Scientist: The target is (5-formylfuran-3-yl)methyl phosphate synthase from Methanocaldococcus jannaschii.

Target sequence: MILLVSPIDVEEAKEAIAGGADIIDVKNPKEGSLGANFPWMIKAIREVTPKDLLVSATVGDVPYKPGTISLAAVGAAISGADYIKVGLYGVKNYYQAVELMKNVVRAVKDIDENKIVVAAGYADAYRVGAVEPLIVPKIARDAGCDVAMLDTAIKDGKTLFDFQSKEILAEFVDEAHSYGLKCALAGSIKKEHIPILKEIGTDIVGVRGAACKGGDRNNGRIDRELVKELKELCK

Starting minibinder: MSPAEKDALRQKLRREAYRGYQPIFQELRKKYYATGDELEEGELIREYEAKQDELMAIMESFR

Here is the predicted structure of the unmutated complex.
Amino acid sequence: MILLVSPIDVEEAKEAIAGGADIIDVKNPKEGSLGANFPWMIKAIREVTPKDLLVSATVGDVPYKPGTISLAAVGAAISGADYIKVGLYGVKNYYQAVELMKNVVRAVKDIDENKIVVAAGYADAYRVGAVEPLIVPKIARDAGCDVAMLDTAIKDGKTLFDFQSKEILAEFVDEAHSYGLKCALAGSIKKEHIPILKEIGTDIVGVRGAACKGGDRNNGRIDRELVKELKELCK
Amino acid sequence: MSPAEKDALRQKLRREAYRGYQPIFQELRKKYYATGDELEEGELIREYEAKQDELMAIMESFR
Repeated sequence: MILLVSPIDVEEAKEAIAGGADIIDVKNPKEGSLGANFPWMIKAIREVTPKDLLVSATVGDVPYKPGTISLAAVGAAISGADYIKVGLYGVKNYYQAVELMKNVVRAVKDIDENKIVVAAGYADAYRVGAVEPLIVPKIARDAGCDVAMLDTAIKDGKTLFDFQSKEILAEFVDEAHSYGLKCALAGSIKKEHIPILKEIGTDIVGVRGAACKGGDRNNGRIDRELVKELKELCK
Repeated sequence: MSPAEKDALRQKLRREAYRGYQPIFQELRKKYYATGDELEEGELIREYEAKQDELMAIMESFR
């Protein structure tokens, strides 16, 4: 299972790399769960990341604004991200989500067909009125995305497993795989969840708080020894 | 009630409504996932969206 770690700056990115993270995910928690960071921060993190490691960038908990979000996705891709992650926050339904993601896929793949586009739903969608999470693999498939993902929209100490059962998450993984997609799961993941995510066949696990000192995603800093422990569990 | 207590009740009611609908979404997903017919798949997705619209209307009624 691939370990994705979400630093907010170059210093944290270096800690994640030294700890053995497989994907360095550039986020900005000030702008939401999948908040976008600036192009120069994505570039700075890309520059310190070994060329054989992948950089991911989130482009927001997005509104239904296909043109605006496609431009944001291009900005992330040009700045050196290999994975472009879109949080389906402000789309009301499957049809809006597919339309938005089709435009993002086109915009990104026109730059480089090898870039990876992630459609991210929220396990706690009912809390924020986002699309129902079980439809996300279908959205990803029909839009031509490469990865179907769930995260949590609200970071209040509740985890992915507080909102979706292991059985539901297994069904999510199975459907994504049946479409030839990779599956990513995040949402305040703890060490104890990693074996469960491996068992159900998850391709990519996303963490931040579990990699931060004190388990504190906001005030703790990413620590290479915590990343190393998480990486060993992913193996 | 305080604003915090009103929000907690609203979130509880939203969770309960979602939990009531989740088996419906699971059943529709099994059907559109299993079908090899593109027209039937499209009809099942429309039904899935109709159920999501019903749920969203219920959730919005909680203010």

Colleague: All structures and outcomes here are predicted rather than measured, so real binding may differ.

Scientist: The first variant pairs R15L with M56Y. Binder Arg15 rests on target Tyr126, near the like-charged Lys158, and binder Met56 touches target Gly129. Is binding lost?

Colleague: No, predicted binding rises greatly, and this becomes the template. Leu15 keeps the Tyr126 contact without the charge repulsion, while Tyr56 lies against target Tyr126 and Gly129 and hydrogen-bonds to the Ala130 backbone. Either swap, or both, could account for the gain.

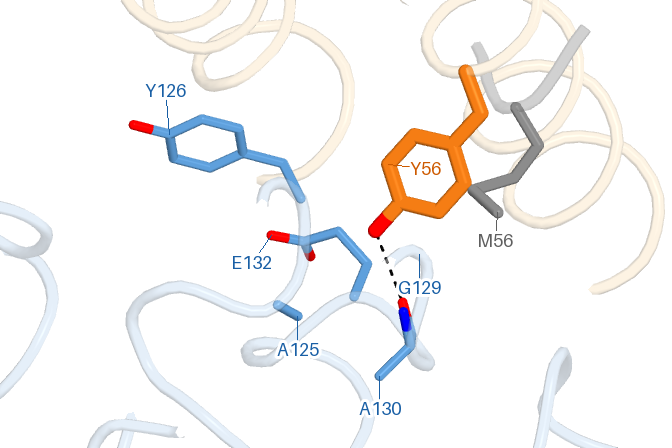
M56Y, with the old side chain gray, the new one orange, and target residues including Tyr126, Gly129 and Ala130 blue. Throughout, dashed lines are the polar contacts of just the one model drawn; the description keeps to bonds found in a majority of the models.

Scientist: In the binder's first helix, Gln22 hydrogen-bonds to target Gln164 and touches Ile168, while Gln26 meets target Leu134 and Ile168. How does Q22F with Q26T change binding?

Colleague: It sharply erodes predicted binding. Phe22 lies against Leu134 and Ile168 but cannot make the hydrogen bond, and Thr26 finds no lasting contact. Binder Tyr18 also loses its bond to Gln164, so leaving that amide unpartnered may be the cost, though neither swap is isolated.

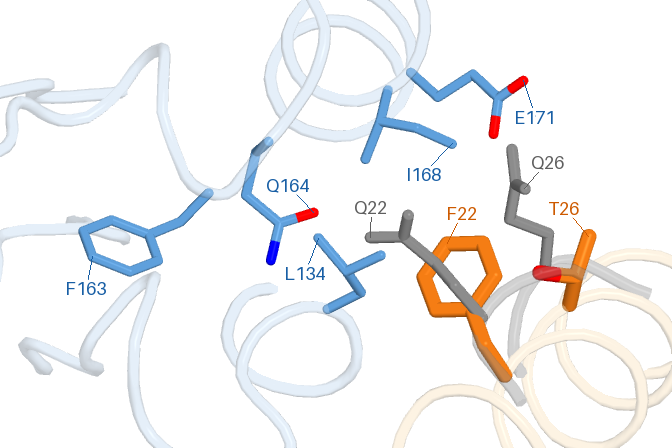
Q22F and Q26T beside target Leu134, Gln164 and Ile168.

Scientist: In the binder's second helix, Ile45 touches target Tyr94, and Tyr56 contacts target Tyr126, Gly129 and Ala130. Rate I45L with Y56M as positive, negative or null for affinity.

Colleague: Strongly negative, by the prediction. Leu45 touches target Tyr94 and Lys138. Met56 rests on Gly129 and Ala130 but gives up Tyr126 and the backbone hydrogen bond. That loss may matter, as may the altered branching at 45.

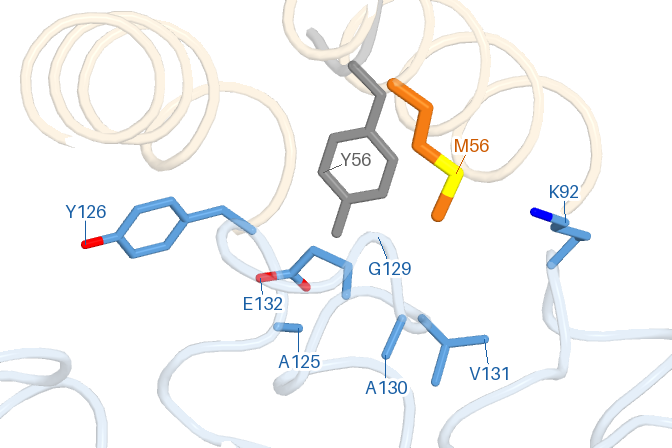
Y56M beside target Tyr126, Gly129 and Ala130.

Scientist: Binder Arg29, in the first helix, forms salt bridges with target Glu171 and Glu175. What's the verdict on R29H?

Colleague: Indifferent: no real change in modelled binding, so the template stays. His29 fits against target Leu134 and both glutamates and hydrogen-bonds to Glu175, which plausibly compensates for the salt bridges.

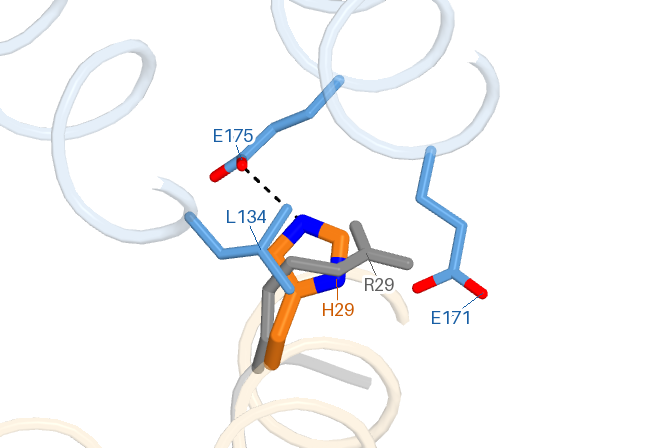
R29H beside target Leu134, Glu171 and Glu175.

Scientist: Binder Arg14 leans on target Tyr126 and hydrogen-bonds to its backbone. Is the R14E variant a stronger binder?

Colleague: Yes, it is predicted to be slightly stronger, and it becomes the template. Glu14 keeps the packing without the hydrogen bond, and binder Glu49 picks up target Tyr95. The bond seems dispensable, but the contacts don't clearly explain the gain.

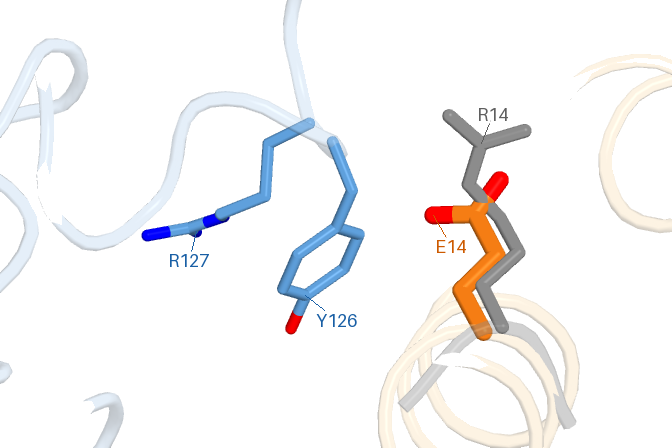
R14E beside target Tyr126 and Arg127.

Scientist: Binder Arg29 still pairs with target Glu171 and Glu175. Is the binder improved by R29V?

Colleague: It appears not; computed binding worsens greatly. Val29 touches only target Leu134. A short, nonpolar side chain presumably has nothing to offer this acidic patch.

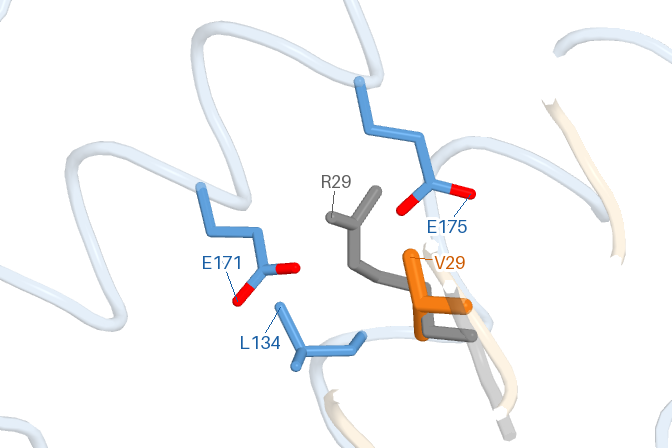
R29V beside target Leu134, Glu171 and Glu175.

Scientist: On the template carrying Glu14, R29H again replaces the arginine bridging those target glutamates. Is binding lost?

Colleague: No, it's predicted to be preserved, and the template keeps arginine. His29 again touches Leu134, Glu171 and Glu175, hydrogen-bonding to the last. Engaging the acids may matter more than carrying a full positive charge.

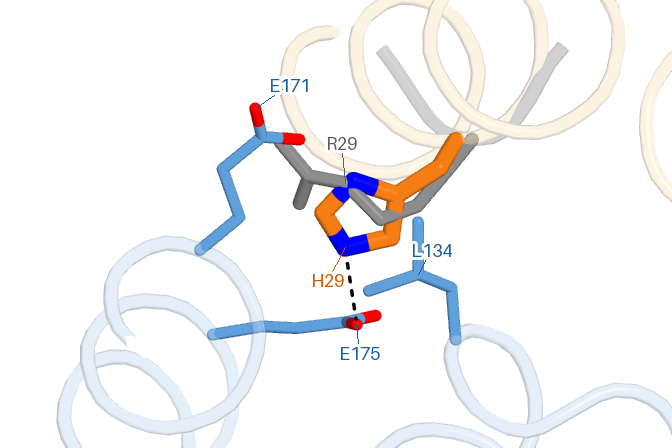
R29H with target Leu134, Glu171 and Glu175.

Scientist: Binder Tyr56 covers target Tyr126 and Gly129 and bonds to the Ala130 backbone. Explain briefly how Y56L changes binding.

Colleague: It leaves modelled binding about as is, so tyrosine stays. Leu56 touches only Gly129, suggesting that neither the ring nor its hydrogen bond is essential. Their loss alone is therefore a doubtful explanation for the drop with I45L and Y56M.

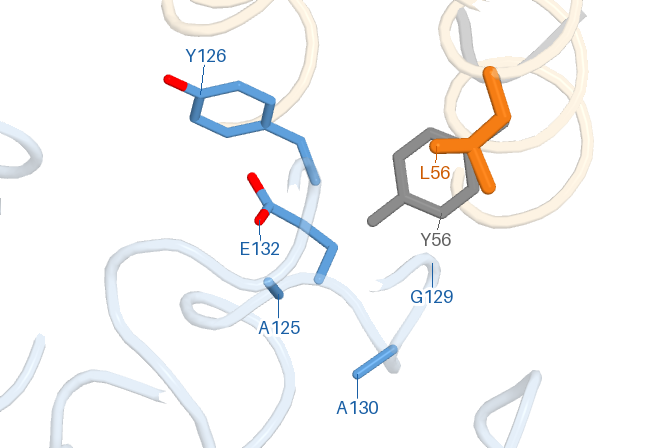
Y56L beside target Tyr126, Gly129 and Ala130.

Scientist: R29N puts a small amide where binder Arg29 reaches target Glu171 and Glu175. How do you rate it for affinity?

Colleague: Negative, most likely, with a large predicted drop. Asn29 hydrogen-bonds to target Lys138 and leaves both glutamates. Polarity alone seems insufficient: arginine and histidine reach the acids, whereas valine and asparagine don't.

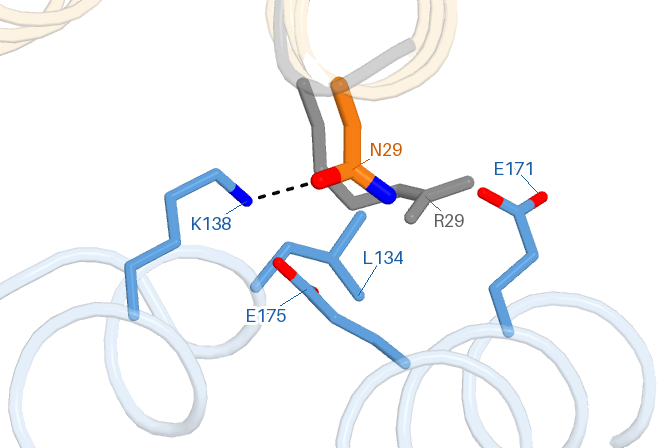
R29N beside target Lys138, Glu171 and Glu175.

Scientist: Binder Phe25, in the first helix, sits against target Glu132. What's the binding verdict on F25R?

Colleague: Unfavorable: binding is expected to be far weaker. The variant can't be placed reliably on the target, so its contacts are unknown. Arginine might seem a natural partner for glutamate, but the ring probably supplies packing that a flexible, charged chain can't replace.

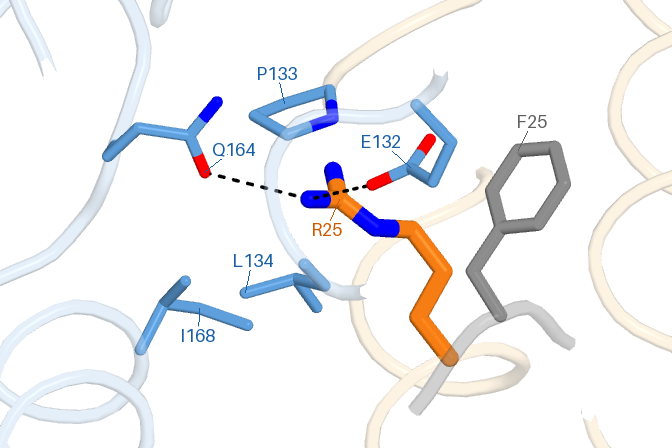
F25R with target Glu132, Pro133, Leu134 and Ile168.

Scientist: Binder Arg19 hydrogen-bonds to the backbone of target Asp162. Is the R19K variant a stronger binder?

Colleague: No, it's predicted to bind about as well, and isn't kept. Lys19 bonds to the backbone of neighboring target Phe163 instead. Either long hydrogen-bond donor seems to serve.

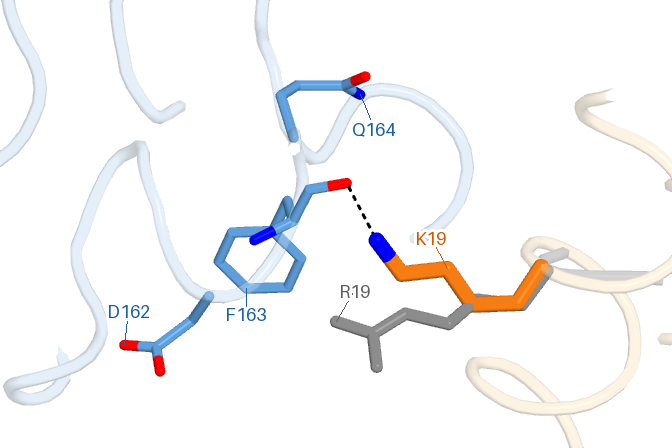
R19K beside target Asp162, Phe163 and Gln164.

Scientist: Binder Gln26 touches target Leu134 and Ile168 and hydrogen-bonds to Glu171. Does Q26R improve the binder?

Colleague: It appears not; computed binding hardly changes, and the template stands. Arg26 keeps Ile168 and forms a salt bridge with Glu171 but leaves Leu134, perhaps an even trade.

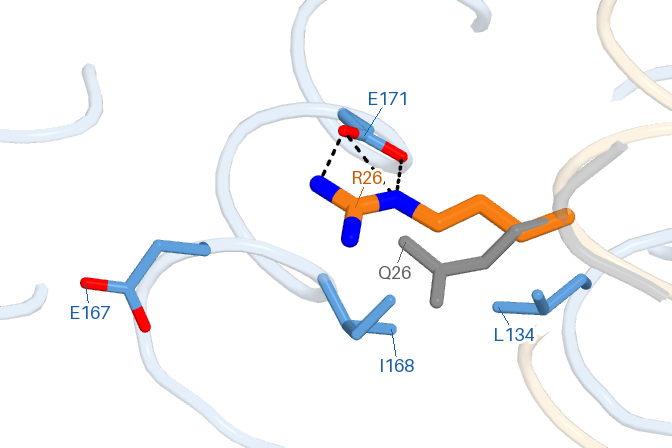
Q26R beside target Leu134, Ile168 and Glu171.

Scientist: Binder Lys30 only grazes target Glu171, while binder Tyr56 meets target Tyr126, Gly129 and Ala130. Is binding lost with K30Y plus Y56H?

Colleague: No, it's preserved in the prediction, though neither swap carries forward. Tyr30 has no stable partner, and His56 retains Gly129 and the Ala130 backbone bond without Tyr126. Both swaps look tolerated, unless their effects cancel.

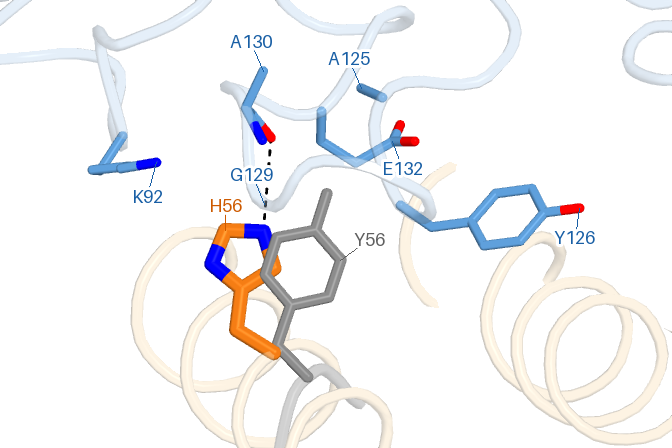
Y56H beside target Tyr126, Gly129 and Ala130.

Scientist: Binder Leu15 rests on target Tyr126. What does L15M do to binding?

Colleague: It leaves expected binding as is, so leucine stays. Met15 touches Tyr126 and also reaches target Phe163. Either hydrophobic side chain seems to suit this aromatic surface, with no evident reward for the extra reach.

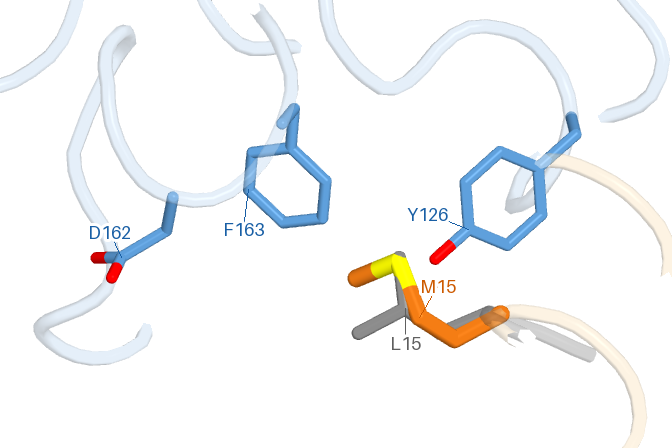
L15M beside target Tyr126, Asp162 and Phe163.

Scientist: Binder Tyr33 lies along target Glu175, Ser178 and Tyr179, hydrogen-bonding to the serine. Is Y33K positive, negative or null for affinity?

Colleague: Null, as modelled, and the template is unchanged. Lys33 keeps a bond to Ser178 and adds a salt bridge to target Asp174, which may offset the lost ring packing.

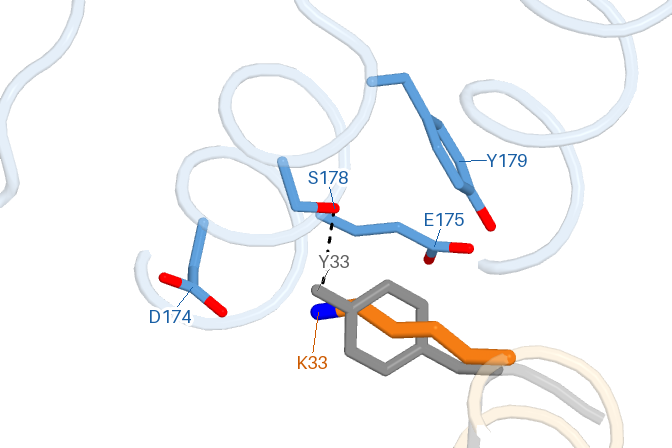
Y33K beside target Asp174, Glu175, Ser178 and Tyr179.

Scientist: Binder Glu49, in the second helix, contacts target Asn93, Tyr94 and Tyr95 and bonds to the Tyr94 backbone. What's the verdict on E49Y?

Colleague: Indifferent: predicted binding is much the same, so glutamate stays. Tyr49 lies against Asn93 and Tyr95 but loses Tyr94. Its broad ring may make up for the missing bond.

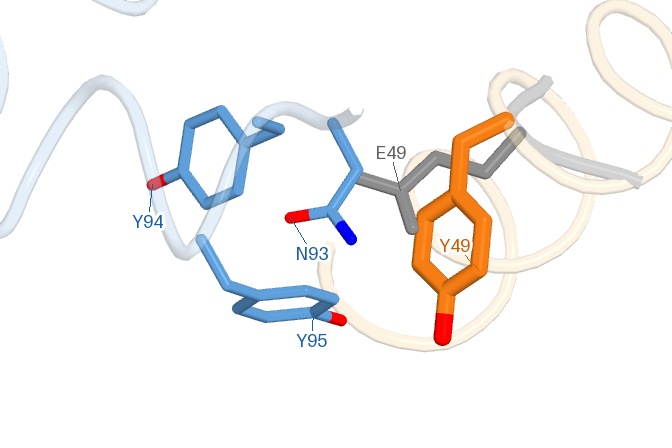
E49Y beside target Asn93, Tyr94 and Tyr95.

Scientist: Q26A trims binder Gln26, which touches target Leu134 and Ile168 and bonds to Glu171. Is this variant a stronger binder?

Colleague: Yes, slightly stronger in the prediction, making it the template. Ala26 merely brushes Glu171. Binder Arg29 trades its salt bridge with target Glu175 for one with Glu132 and settles against Leu134, while binder Tyr18 gains packing on target Gln164. The small side chain may give its neighbors room to rearrange.

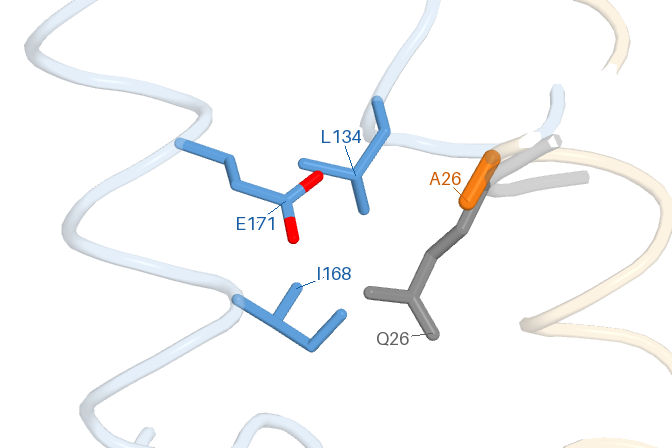
Q26A beside target Leu134, Ile168 and Glu171.

Scientist: Which design ranks best overall?

Colleague: The one carrying R14E, L15 from R15L, Q26A and M56Y. It is predicted to bind far better than the start, with a confidently modelled interface.

Final sequence: MSPAEKDALRQKLELEAYRGYQPIFAELRKKYYATGDELEEGELIREYEAKQDELYAIMESFR

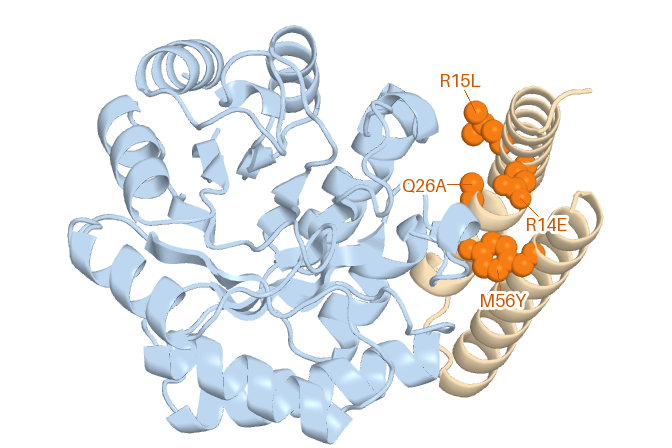
The whole final complex, with the target pale blue, the binder pale orange, and side chains that differ from the start as orange spheres.

Scientist: So what does this target want from a binder?

Colleague: The predictions favor keeping phenylalanine at binder position 25, against target Glu132, and arginine or histidine at 29, reaching the acidic patch around target Glu171. Near target Tyr126, they favor leucine or methionine at 15 together with tyrosine at 56, where leucine and apparently histidine also serve. Glutamate at 14 and alanine at 26 each add a little.

Binder Tyr18 and Gln22 hydrogen-bond to target Gln164, and binder Tyr18, Tyr48 and Gln52 to target Glu132, though no variant isolates their contributions. Binder positions 19, 33 and 49 accept the alternatives tried, each of which keeps some contact with the target.

The predictions argue against arginine at 25 and short side chains such as valine or asparagine at 29, as well as the pairs Q22F with Q26T and I45L with Y56M. A new contact or salt bridge does not by itself mean better predicted binding.